# Editing an antibody against a polymerase beta nucleotidyltransferase domain-containing protein

The target is a polymerase beta nucleotidyltransferase domain-containing protein from unclassified Candidatus Aminicenantes.

Target sequence: MKKEIIKKIQEHLSLRKEILFAYLYGSFLEGKDFKDIDVGIYLDEEKLTRIDSIDYEITLSLSLQKEIKIPFDVKIINLAPLSFKYHVTLGYLLFCRDEAKREEFLCHTWMLYFDFLPAAKNYLKEVLYD

Starting antibody Fv, numbered sequentially along each chain: VH: QVQLVQSGAEVKKPGSSVKVSCKASGGDFFIYPISWVRQAPGQGLEWMGSIETVFDTANYAQKFQGRVTITADESTSTAYMELSSLRSEDTAVYYCARLDHFGLEHWGQGTLVTVSS VL: DIQMTQSPSSVSASVGDRVTITCRASQGVGIFLNWYQQKPGKAPKLLIYAISQLASGVPSRFSGSGSGTDFTLTISSLQPEDFATYYCQQPRSGITFGQGTKVEIK

This is the structural model for those sequences.
């Protein structure tokens, strides 16, 4: 069941040449209760400057829902907040057509996130122990 | 809790084949690839290959290309590694391990395969 | 294939000593560098991932560093349970392990 859904998602997204790589993340992967399927996509940078990101996300989410009959939450990750990019990239890689770009994105995201972790922990300590 | 349980030790003759199983439980079998790593007595770790189970895509170390076949069965949550044309230098402990996004975090207990005439 | 070369092949040390193991990749591996600990008769255990991040339950006396092609595992104060063989590993393109470094009690 999940295997076939993942294959349909991959096939749907891979027809869109502007998507360089995509991740499946969130509760769908955990095999527990979920209300929608979360997908992070990385777009070609030139195409990104030509689109309305919110409209693209909604239109693609609805297109996937029409085919697969499950609600989708599609998010463009190119310029997403750091913590979001990190957690999306811990997900399942649906496909990748540009490995060099993906590795650049991962290394940049993960290096920054690991540098951030000590500061985030200190902040939580100060908030929780005040 | 993910657990990987492997089939038992085997003794084989040169020229034959061996098929080792790796049954996964306590997690989603299809999220992360299953890798096969062997270790000859007194030697280091040697990656043989991995399988991505959603698309049944296996990739193999160059050294083993043509001799190893890695497969998976979704209905039993079991991965298999088959090594053909066995030689005495194939005597080793064979491990399965799950590759998550960072590394090989979950390992099977290992399967000793002894190749002797 | 990316070749991984460890040094030294073995080190003899006492409890409390600082131990340093190096790993060199034949080409850049970015952040994709892991370390494993293996005791005799046991499966390897992930120790450090992404160069410097400690795996769950790993004591803070272990640390990892490096970049590009050169990486280091350090045990700041060796404990009796740390006598084991250590492997570096790249998961970036296929999987390759270093040849291993055996840490022995003096």
């Amino acid at each position: 069941m999940k295997k076939e859904i993942i294959k349909k998602i991959q096939e749907h997204l891979s027809l869109r040449k502007e998507i360089l790589f995509a991740y499946l993340y969130g509760s769908f992967l955990e095999g527990k209760d979920f209300k929608d399927i979360d997908v992070g996509i990385y777009l070609d940078e030139e195409k990104l400057t030509r689109i309305d990101s919110i409209d693209y996300e909604i239109t693609l989410s609805l297109s996937l829902q029409k085919e697969i009959k499950i609600p989708f939450d599609v998010k463009i990750i190119n310029l997403a907040p750091l913590s979001f990019k990190y957690h999306v990239t811990l997900g399942y890689l649906l496909f990748c057509r540009d490995e060099a770009k993906r590795e650049e994105f991962l290394c940049h995201t993960w290096m920054l996130y690991f540098d951030f972790l000590p500061a985030a922990k200190n902040y939580l300590k100060e908030v929780l122990y005040d | 809790q993910v657990q990987l349980v492997q089939s038992g030790a085997e003794v084989k003759k040169p020229g034959s084949s061996v098929k080792v199983s790796c049954k996964a439980s306590g997690g989603d079998f299809f999220i992360y690839p299953i890798s096969w790593v062997r270790q000859a007595p007194g030697q280091g770790l040697e990656w043989m290959g991995s399988i991505e189970t959603v698309f049944d895509t296996a990739n193999y170390a160059q050294k083993f290309q043509g001799r190893v076949t890695i497969t998976a069965d979704e209905s039993t949550s079991t991965a298999y590694m088959e090594l053909s044309s066995l030689r005495s230098e194939d005597t080793a402990v064979y491990y399965c391990a799950r590759l998550d996004h960072f590394g090989l975090e979950h390992w099977g207990q290992g399967t000793l395969v002894t190749v002797s005439s | 294939d990316i070749q991984m070369t460890q040094s030294p092949s073995s080190v003899s040390a006492s409890v409390g000593d600082r131990v340093t193991i190096t790993c060199r990749a034949s080409q850049g591996v970015g952040i994709f560098l892991n370390w494993y600990q293996q005791k005799p008769g046991k499966a390897p255990k992930l120790l450090i991932y992404a160069i410097s991040q400690l795996a769950s339950g790993v004591p803070s006396r272990f640390s990892g560093s490096g970049s590009g092609t050169d990486f280091t595992l350090t045990i700041s104060s060796l404990q009796p349970e740390d006598f084991a063989t250590y492997y570096c590993q790249q998961p970036r393109s296929g999987i390759t392990f270093g040849q291993g470094t055996k840490v022995e009690i003096k």

All structures and binding effects here are computed, not measured.

## 1. What does heavy-chain p.Thr53Lys with light-chain p.Ala50Ser do?

Thr53 in CDR-H2 makes a backbone hydrogen bond to target Lys3, while Ala50 in CDR-L2 rests against target Phe114. The pair ranks far lower than the starting design, which remains the baseline. No reliable binding pose emerges. A lysine near Lys3 might be repelled, but either edit could be responsible.

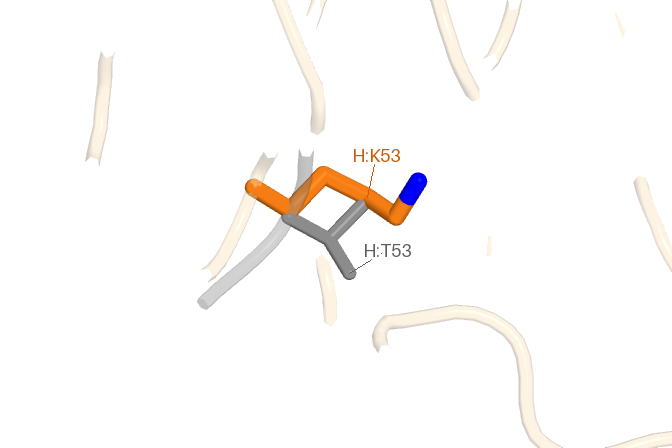
Heavy-chain p.Thr53Lys, with the old side chain gray and the new one orange; target residues, blue in these close-ups, are too distant to appear here. The close-ups each come from a single predicted structure, whose polar contacts are dashed; some don't hold up in repeat predictions, and the text doesn't count them.

## 2. How does light-chain p.Gly30Lys fare?

Gly30 in CDR-L1 only grazes target Cys107. The edit is predicted to strengthen binding and enters the baseline.

Lys30 lies against target Glu103 and Cys107 and forms a salt bridge with Glu103, which light-chain Phe32 now also contacts. Lysine probably suits this helix because its long stem covers surface while its tip meets an opposite charge.

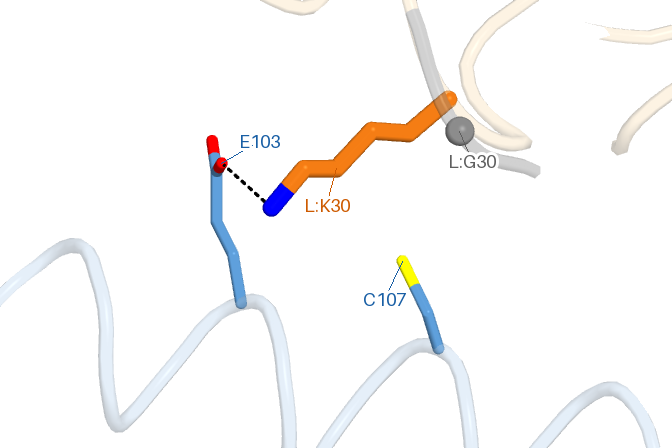
Light-chain p.Gly30Lys beside target Glu103 and Cys107.

## 3. What comes of heavy-chain p.Phe30Leu?

Phe30 in CDR-H1 leans on target Lys2. With leucine there, the design ranks about level, and the baseline keeps phenylalanine. Leu30 reaches both Lys2 and Lys3 of the target, suggesting that either nonpolar side chain can cover the lysine stems.

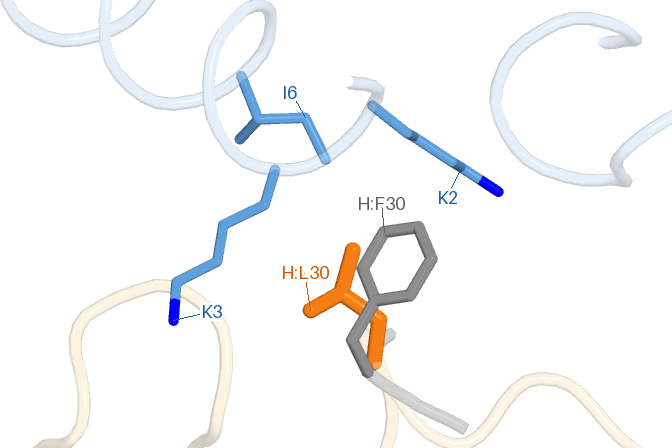
Heavy-chain p.Phe30Leu with target Lys2, Lys3 and Ile6.

## 4. What about heavy-chain p.Asp56Glu/p.Phe102Tyr with light-chain p.Ile31Phe?

Asp56 in CDR-H2 forms a salt bridge with target Lys3. Phe102 in CDR-H3 sits among target Tyr86, Leu90, Trp110 and Phe114, and Ile31 in CDR-L1 meets target Cys107, Trp110 and Met111. The combination is predicted to weaken binding greatly and is dropped.

Glu56 keeps the salt bridge, but Tyr102 retains only Trp110 and Phe31 loses Met111. Heavy-chain Thr53 also loses its hydrogen bond, and light-chain Phe32 leaves target Glu103. Extra bulk may fit this hydrophobic patch poorly, though no edit is isolated.

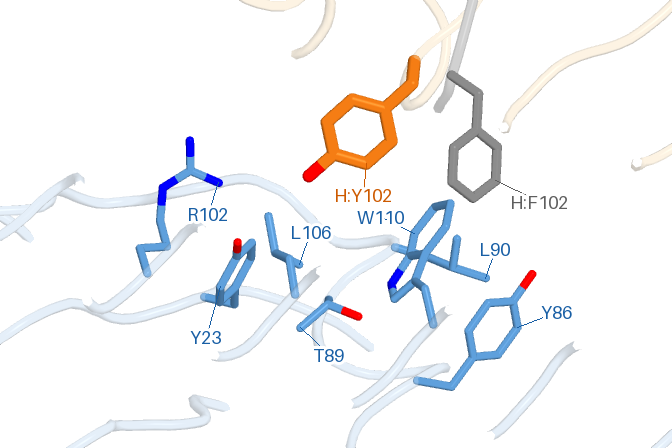
Heavy-chain p.Phe102Tyr amid target residues including Tyr86, Leu90 and Trp110.

## 5. Does light-chain p.Ser93Arg matter?

Ser93 in CDR-L3 has no lasting contact with the target. The edit is predicted to be harmless but brings no gain, so it is not kept. Arg93 merely brushes target Glu103, perhaps too loosely for the opposite charges to count.

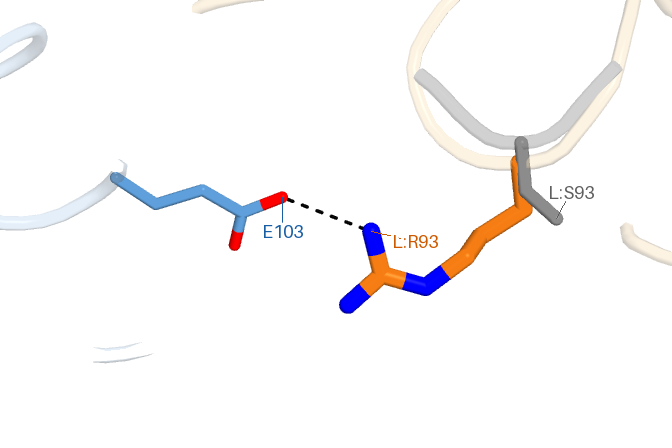
Light-chain p.Ser93Arg near target Glu103.

## 6. Where does heavy-chain p.Asp28Asn/p.Phe30Leu with light-chain p.Tyr49Gly lead?

Asp28 in CDR-H1 skims target Lys2 and Leu29, Phe30 rests on target Lys2, and framework Tyr49 lies against target Phe114. The ranking hardly moves, and the baseline stands.

Asn28 hydrogen-bonds to the backbone of Leu29, and Leu30 again adds Lys3. Gly49 loses hold of the target, and heavy-chain Phe102 leaves target Leu90. Gains and losses may cancel, or these contacts may matter little.

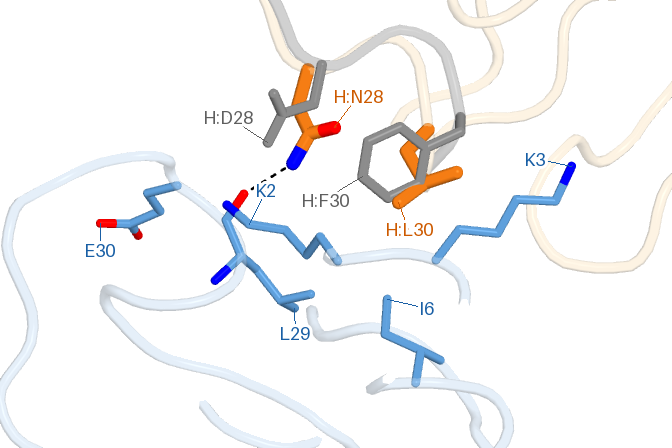
Heavy-chain p.Asp28Asn/p.Phe30Leu with target Lys2, Lys3, Ile6, Leu29 and Glu30.

## 7. What is the effect of heavy-chain p.Asp28Arg/p.Phe55Gly/p.His101Tyr?

Asp28 lightly touches target Lys2 and Leu29, and Phe55 in CDR-H2 covers target Lys7 and Gln10. His101 in CDR-H3 contacts target Leu90 and hydrogen-bonds to its backbone. This set ranks far below the baseline and is discarded.

Arg28 reaches target Glu30 and heavy-chain Ile31 gains target Ile6, but Gly55 scarcely meets Lys7, and Tyr101 contacts Leu90 without the hydrogen bond. Losing the ring at 55, that bond, or both plausibly outweighs the gains.

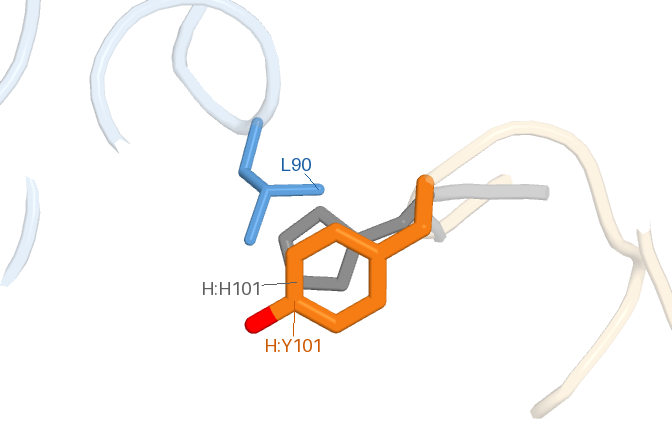
Heavy-chain p.His101Tyr beside target Leu90.

## 8. How does heavy-chain p.Phe102Pro with light-chain p.Lys30Leu compare?

Phe102 nestles against target Tyr86, Leu90, Trp110 and Phe114, while Lys30 contacts target Cys107 and pairs with Glu103. Together the edits are predicted to be harmful, and neither is kept.

Pro102 holds only Trp110, and heavy-chain His101 loses its hydrogen bond. Leu30 keeps both neighbours but cannot form a salt bridge. Although light-chain Ala50 gains Trp110, the missing ring and charge are both plausible costs.

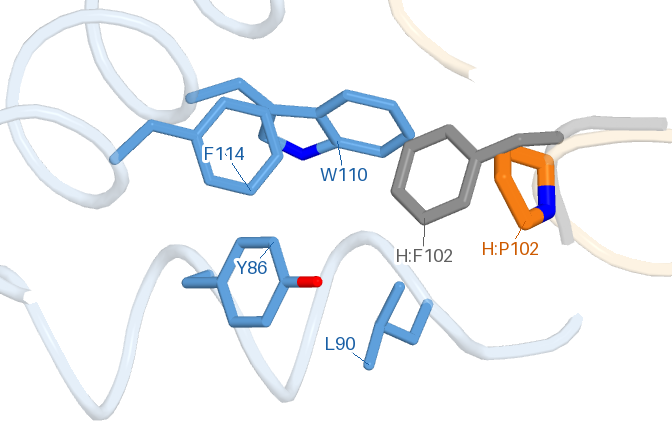
Heavy-chain p.Phe102Pro with target Tyr86, Leu90, Trp110 and Phe114.

## 9. What follows from heavy-chain p.Thr53Ile/p.His101Leu with light-chain p.Gln53Phe?

Thr53 and His101 make their hydrogen bonds to target Lys3 and Leu90, and Gln53 in CDR-L2 touches target Phe114. The design ranks much lower, leaving the baseline in place. Its pose is too uncertain for contacts to explain the result. All three edits replace polar side chains with nonpolar ones, and leucine cannot hydrogen-bond as histidine does.

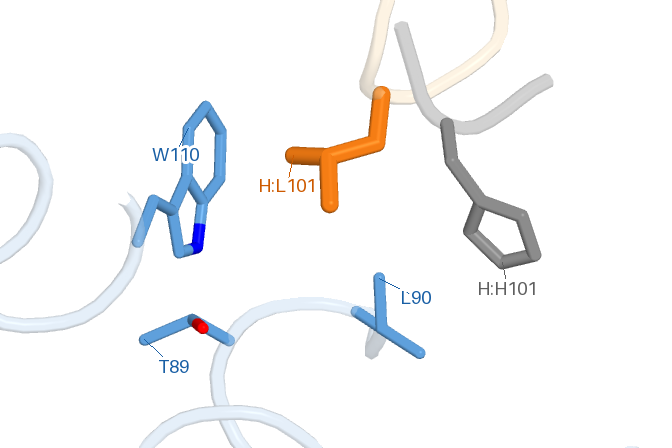
Heavy-chain p.His101Leu near target Thr89, Leu90 and Trp110.

## 10. What happens with heavy-chain p.Glu52Asp/p.Val54Gly and light-chain p.Tyr49Arg?

In CDR-H2, Glu52 hydrogen-bonds to target Tyr92, a strand residue, and Val54 fits against target Ile6 and Tyr92. Tyr49 contacts target Phe114. Predicted binding weakens sharply, so the edits are rejected.

Asp52 and Gly54 make only glancing contacts, and Arg49 makes no steady one. Heavy-chain Phe55 loses target Lys7 and Gln10, and contacts shift elsewhere too. Removing the valine may unseat CDR-H2, though the other edits could contribute.

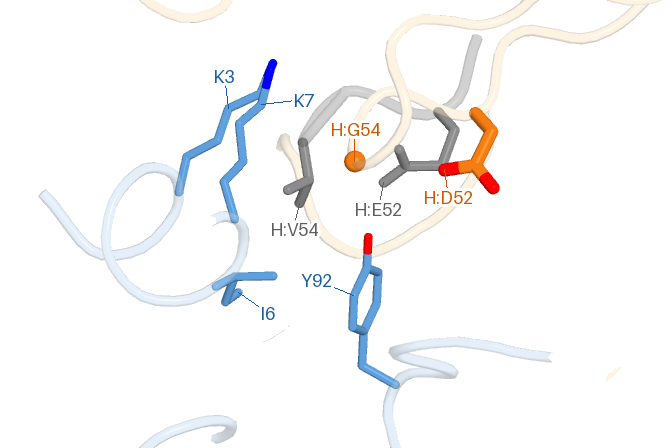
Heavy-chain p.Glu52Asp/p.Val54Gly with target Lys3, Ile6, Lys7 and Tyr92.

## 11. What does heavy-chain p.Phe30Leu/p.Glu52Asp do?

Phe30 contacts target Lys2, and Glu52 both touches and hydrogen-bonds to target Tyr92. The pair ranks higher and becomes the baseline.

Leu30 spans target Lys2 and Lys3. With Val54 present, Asp52 keeps the hydrogen bond, and heavy-chain Phe55 gains Tyr92, although Thr53 loses its backbone bond. Since Leu30 alone was neutral in step 3, the gain likely comes from Asp52 or the pairing. The shorter acid may let the loop settle closer to Tyr92.

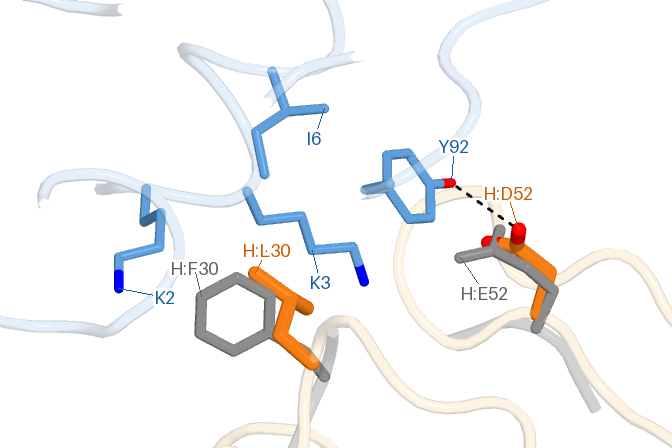
Heavy-chain p.Phe30Leu/p.Glu52Asp with target Lys2, Lys3, Ile6 and Tyr92.

## 12. How does heavy-chain p.Ile31Thr/p.Pro33Asp with light-chain p.Ser93Arg fare?

Ile31 in CDR-H1 touches target Leu29 and Tyr92, while nearby Pro33 and light-chain Ser93 make no steady target contact. The trio is predicted to be helpful and is carried forward.

Thr31 keeps the same neighbours, and Asp33 still has no stable partner on the target. Arg93 now forms a salt bridge with target Glu103, and light-chain Phe32 gains target Trp110, while heavy-chain Asp28 loses a salt bridge with target Lys2. The new bridge may help, but Arg93 alone was neutral in step 5, so the credit cannot be assigned.

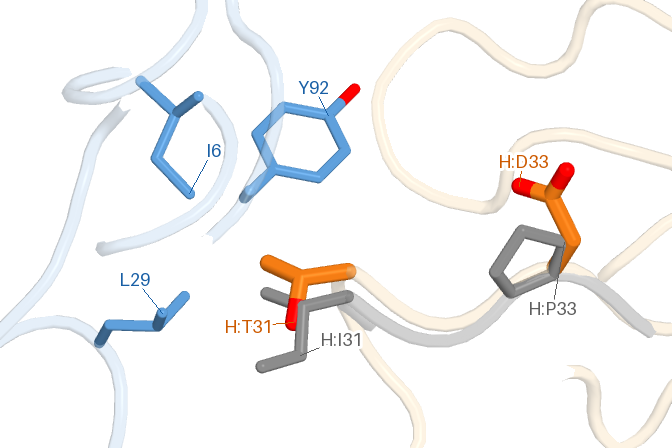
Heavy-chain p.Ile31Thr/p.Pro33Asp with target Ile6, Leu29 and Tyr92.

## 13. What comes of heavy-chain p.Asp56Ile?

Asp56 pairs its negative charge with target Lys3. This single edit is predicted to be very harmful, and aspartate stays.

Ile56 hardly reaches Lys3. Heavy-chain Leu30 also loses target Lys2 and Lys3, and light-chain Ile31 loses target Phe114. The salt bridge probably helps position the antibody on this lysine-rich helix.

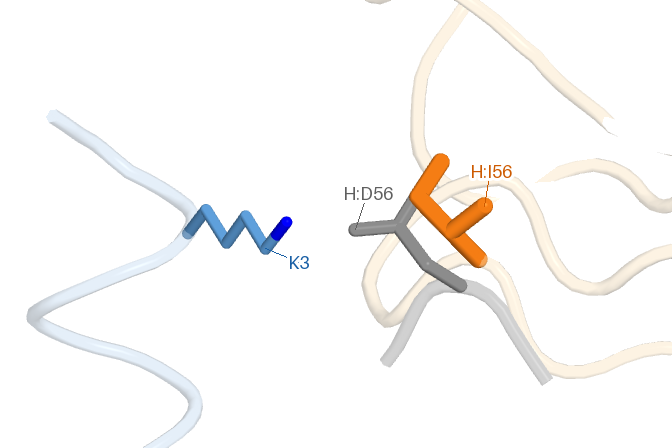
Heavy-chain p.Asp56Ile beside target Lys3.

## 14. What about heavy-chain p.Thr31Tyr/p.Val54Ile/p.Asp56Gly?

Thr31 meets target Leu29 and Tyr92, Val54 meets target Ile6 and Tyr92, and Asp56 bridges to target Lys3. The set ranks lower and is not adopted.

Tyr31 trades Tyr92 for Ile6, and Ile54 preserves the valine's contacts. Gly56 disengages, and heavy-chain Leu30 again loses target Lys2 and Lys3. The echo of step 13 points to the missing acid, though the other edits may modify its effect.

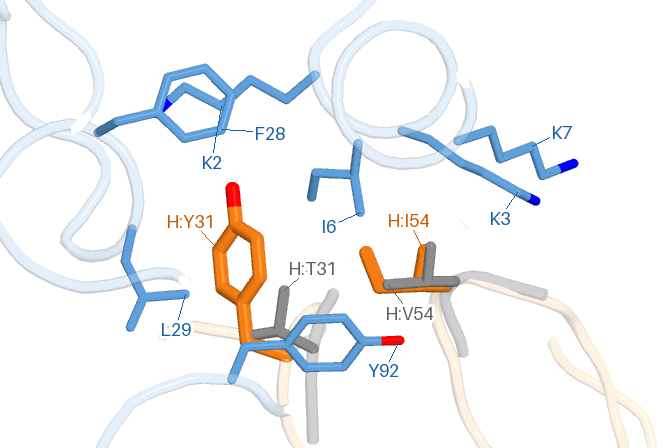
Heavy-chain p.Thr31Tyr/p.Val54Ile amid target residues including Ile6, Leu29 and Tyr92.

## 15. What is the effect of heavy-chain p.Val54Trp?

Val54 sits against target Ile6 and Tyr92. With tryptophan, the design falls far down the ranking, and the baseline keeps valine. No dependable pose is found, probably because the large ring cannot fit the space a small branched side chain fills.

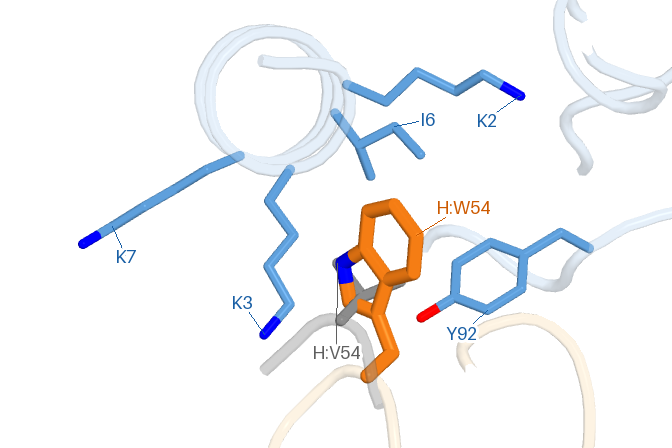
Heavy-chain p.Val54Trp with target Lys2, Lys3, Ile6, Lys7 and Tyr92.

## 16. How does heavy-chain p.Asp28Arg with light-chain p.Lys30Ala compare?

Asp28 brushes target Leu29 and Glu30, while Lys30 bridges to target Glu103 and contacts Cys107. Predicted binding is essentially unchanged, and the baseline stays.

Arg28 settles against Leu29, whereas Ala30 only skims Cys107. Light-chain Arg92 and Arg93, which both pair with Glu103 in the baseline, may make the lysine dispensable, or Arg28 may offset its loss.

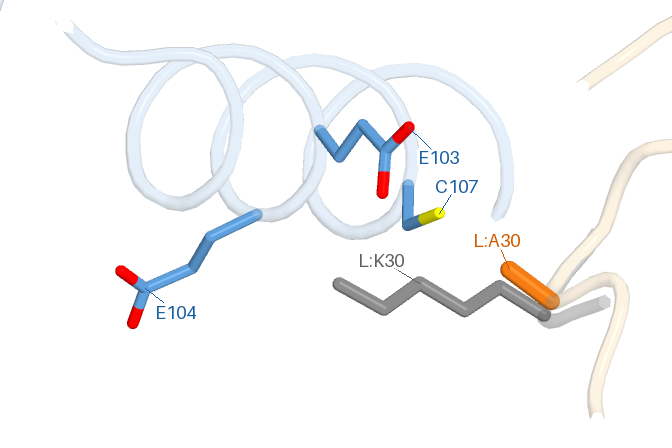
Light-chain p.Lys30Ala with target Glu103, Glu104 and Cys107.

## Which design ranks highest?

The design from step 12 ranks highest, far above the start, with a confidently predicted interface. It carries heavy-chain p.Phe30Leu/p.Ile31Thr/p.Pro33Asp/p.Glu52Asp and light-chain p.Gly30Lys/p.Ser93Arg.

Final sequence: VH: QVQLVQSGAEVKKPGSSVKVSCKASGGDFLTYDISWVRQAPGQGLEWMGSIDTVFDTANYAQKFQGRVTITADESTSTAYMELSSLRSEDTAVYYCARLDHFGLEHWGQGTLVTVSS VL: DIQMTQSPSSVSASVGDRVTITCRASQGVKIFLNWYQQKPGKAPKLLIYAISQLASGVPSRFSGSGSGTDFTLTISSLQPEDFATYYCQQPRRGITFGQGTKVEIK

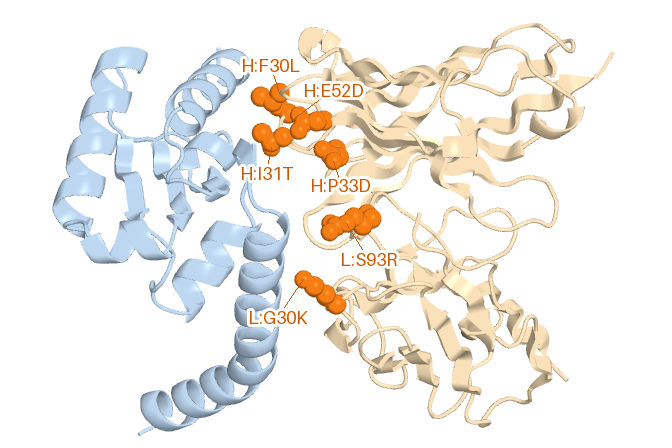
The whole final complex, with the target pale blue, the antibody pale orange and side chains that differ from the start as orange spheres.

## What does this target want from a binder?

The predictions favor complementary charges at two sites: an acid at heavy-chain 56 for target Lys3, and basic side chains around target Glu103. Light-chain Lys30, Arg92 and Arg93 supply the latter, though not all may be needed.

Around target Ile6 and Tyr92, they favor a compact hydrophobic residue at heavy-chain 54, a short hydrogen-bonding acid at 52 and, less certainly, an aromatic ring at 55. The hydrophobic patch spanning target Leu90, Trp110 and Phe114 appears best served by heavy-chain His101 and Phe102 with light-chain Ile31 and Phe32, although the evidence comes from combined edits and Phe32 is never varied.

The clearest things to avoid are tryptophan at heavy-chain 54 and loss of the acid at 56. Replacing heavy-chain Thr53, His101 or Phe102 also calls for caution, since every design that does so ranks lower, always with other edits present.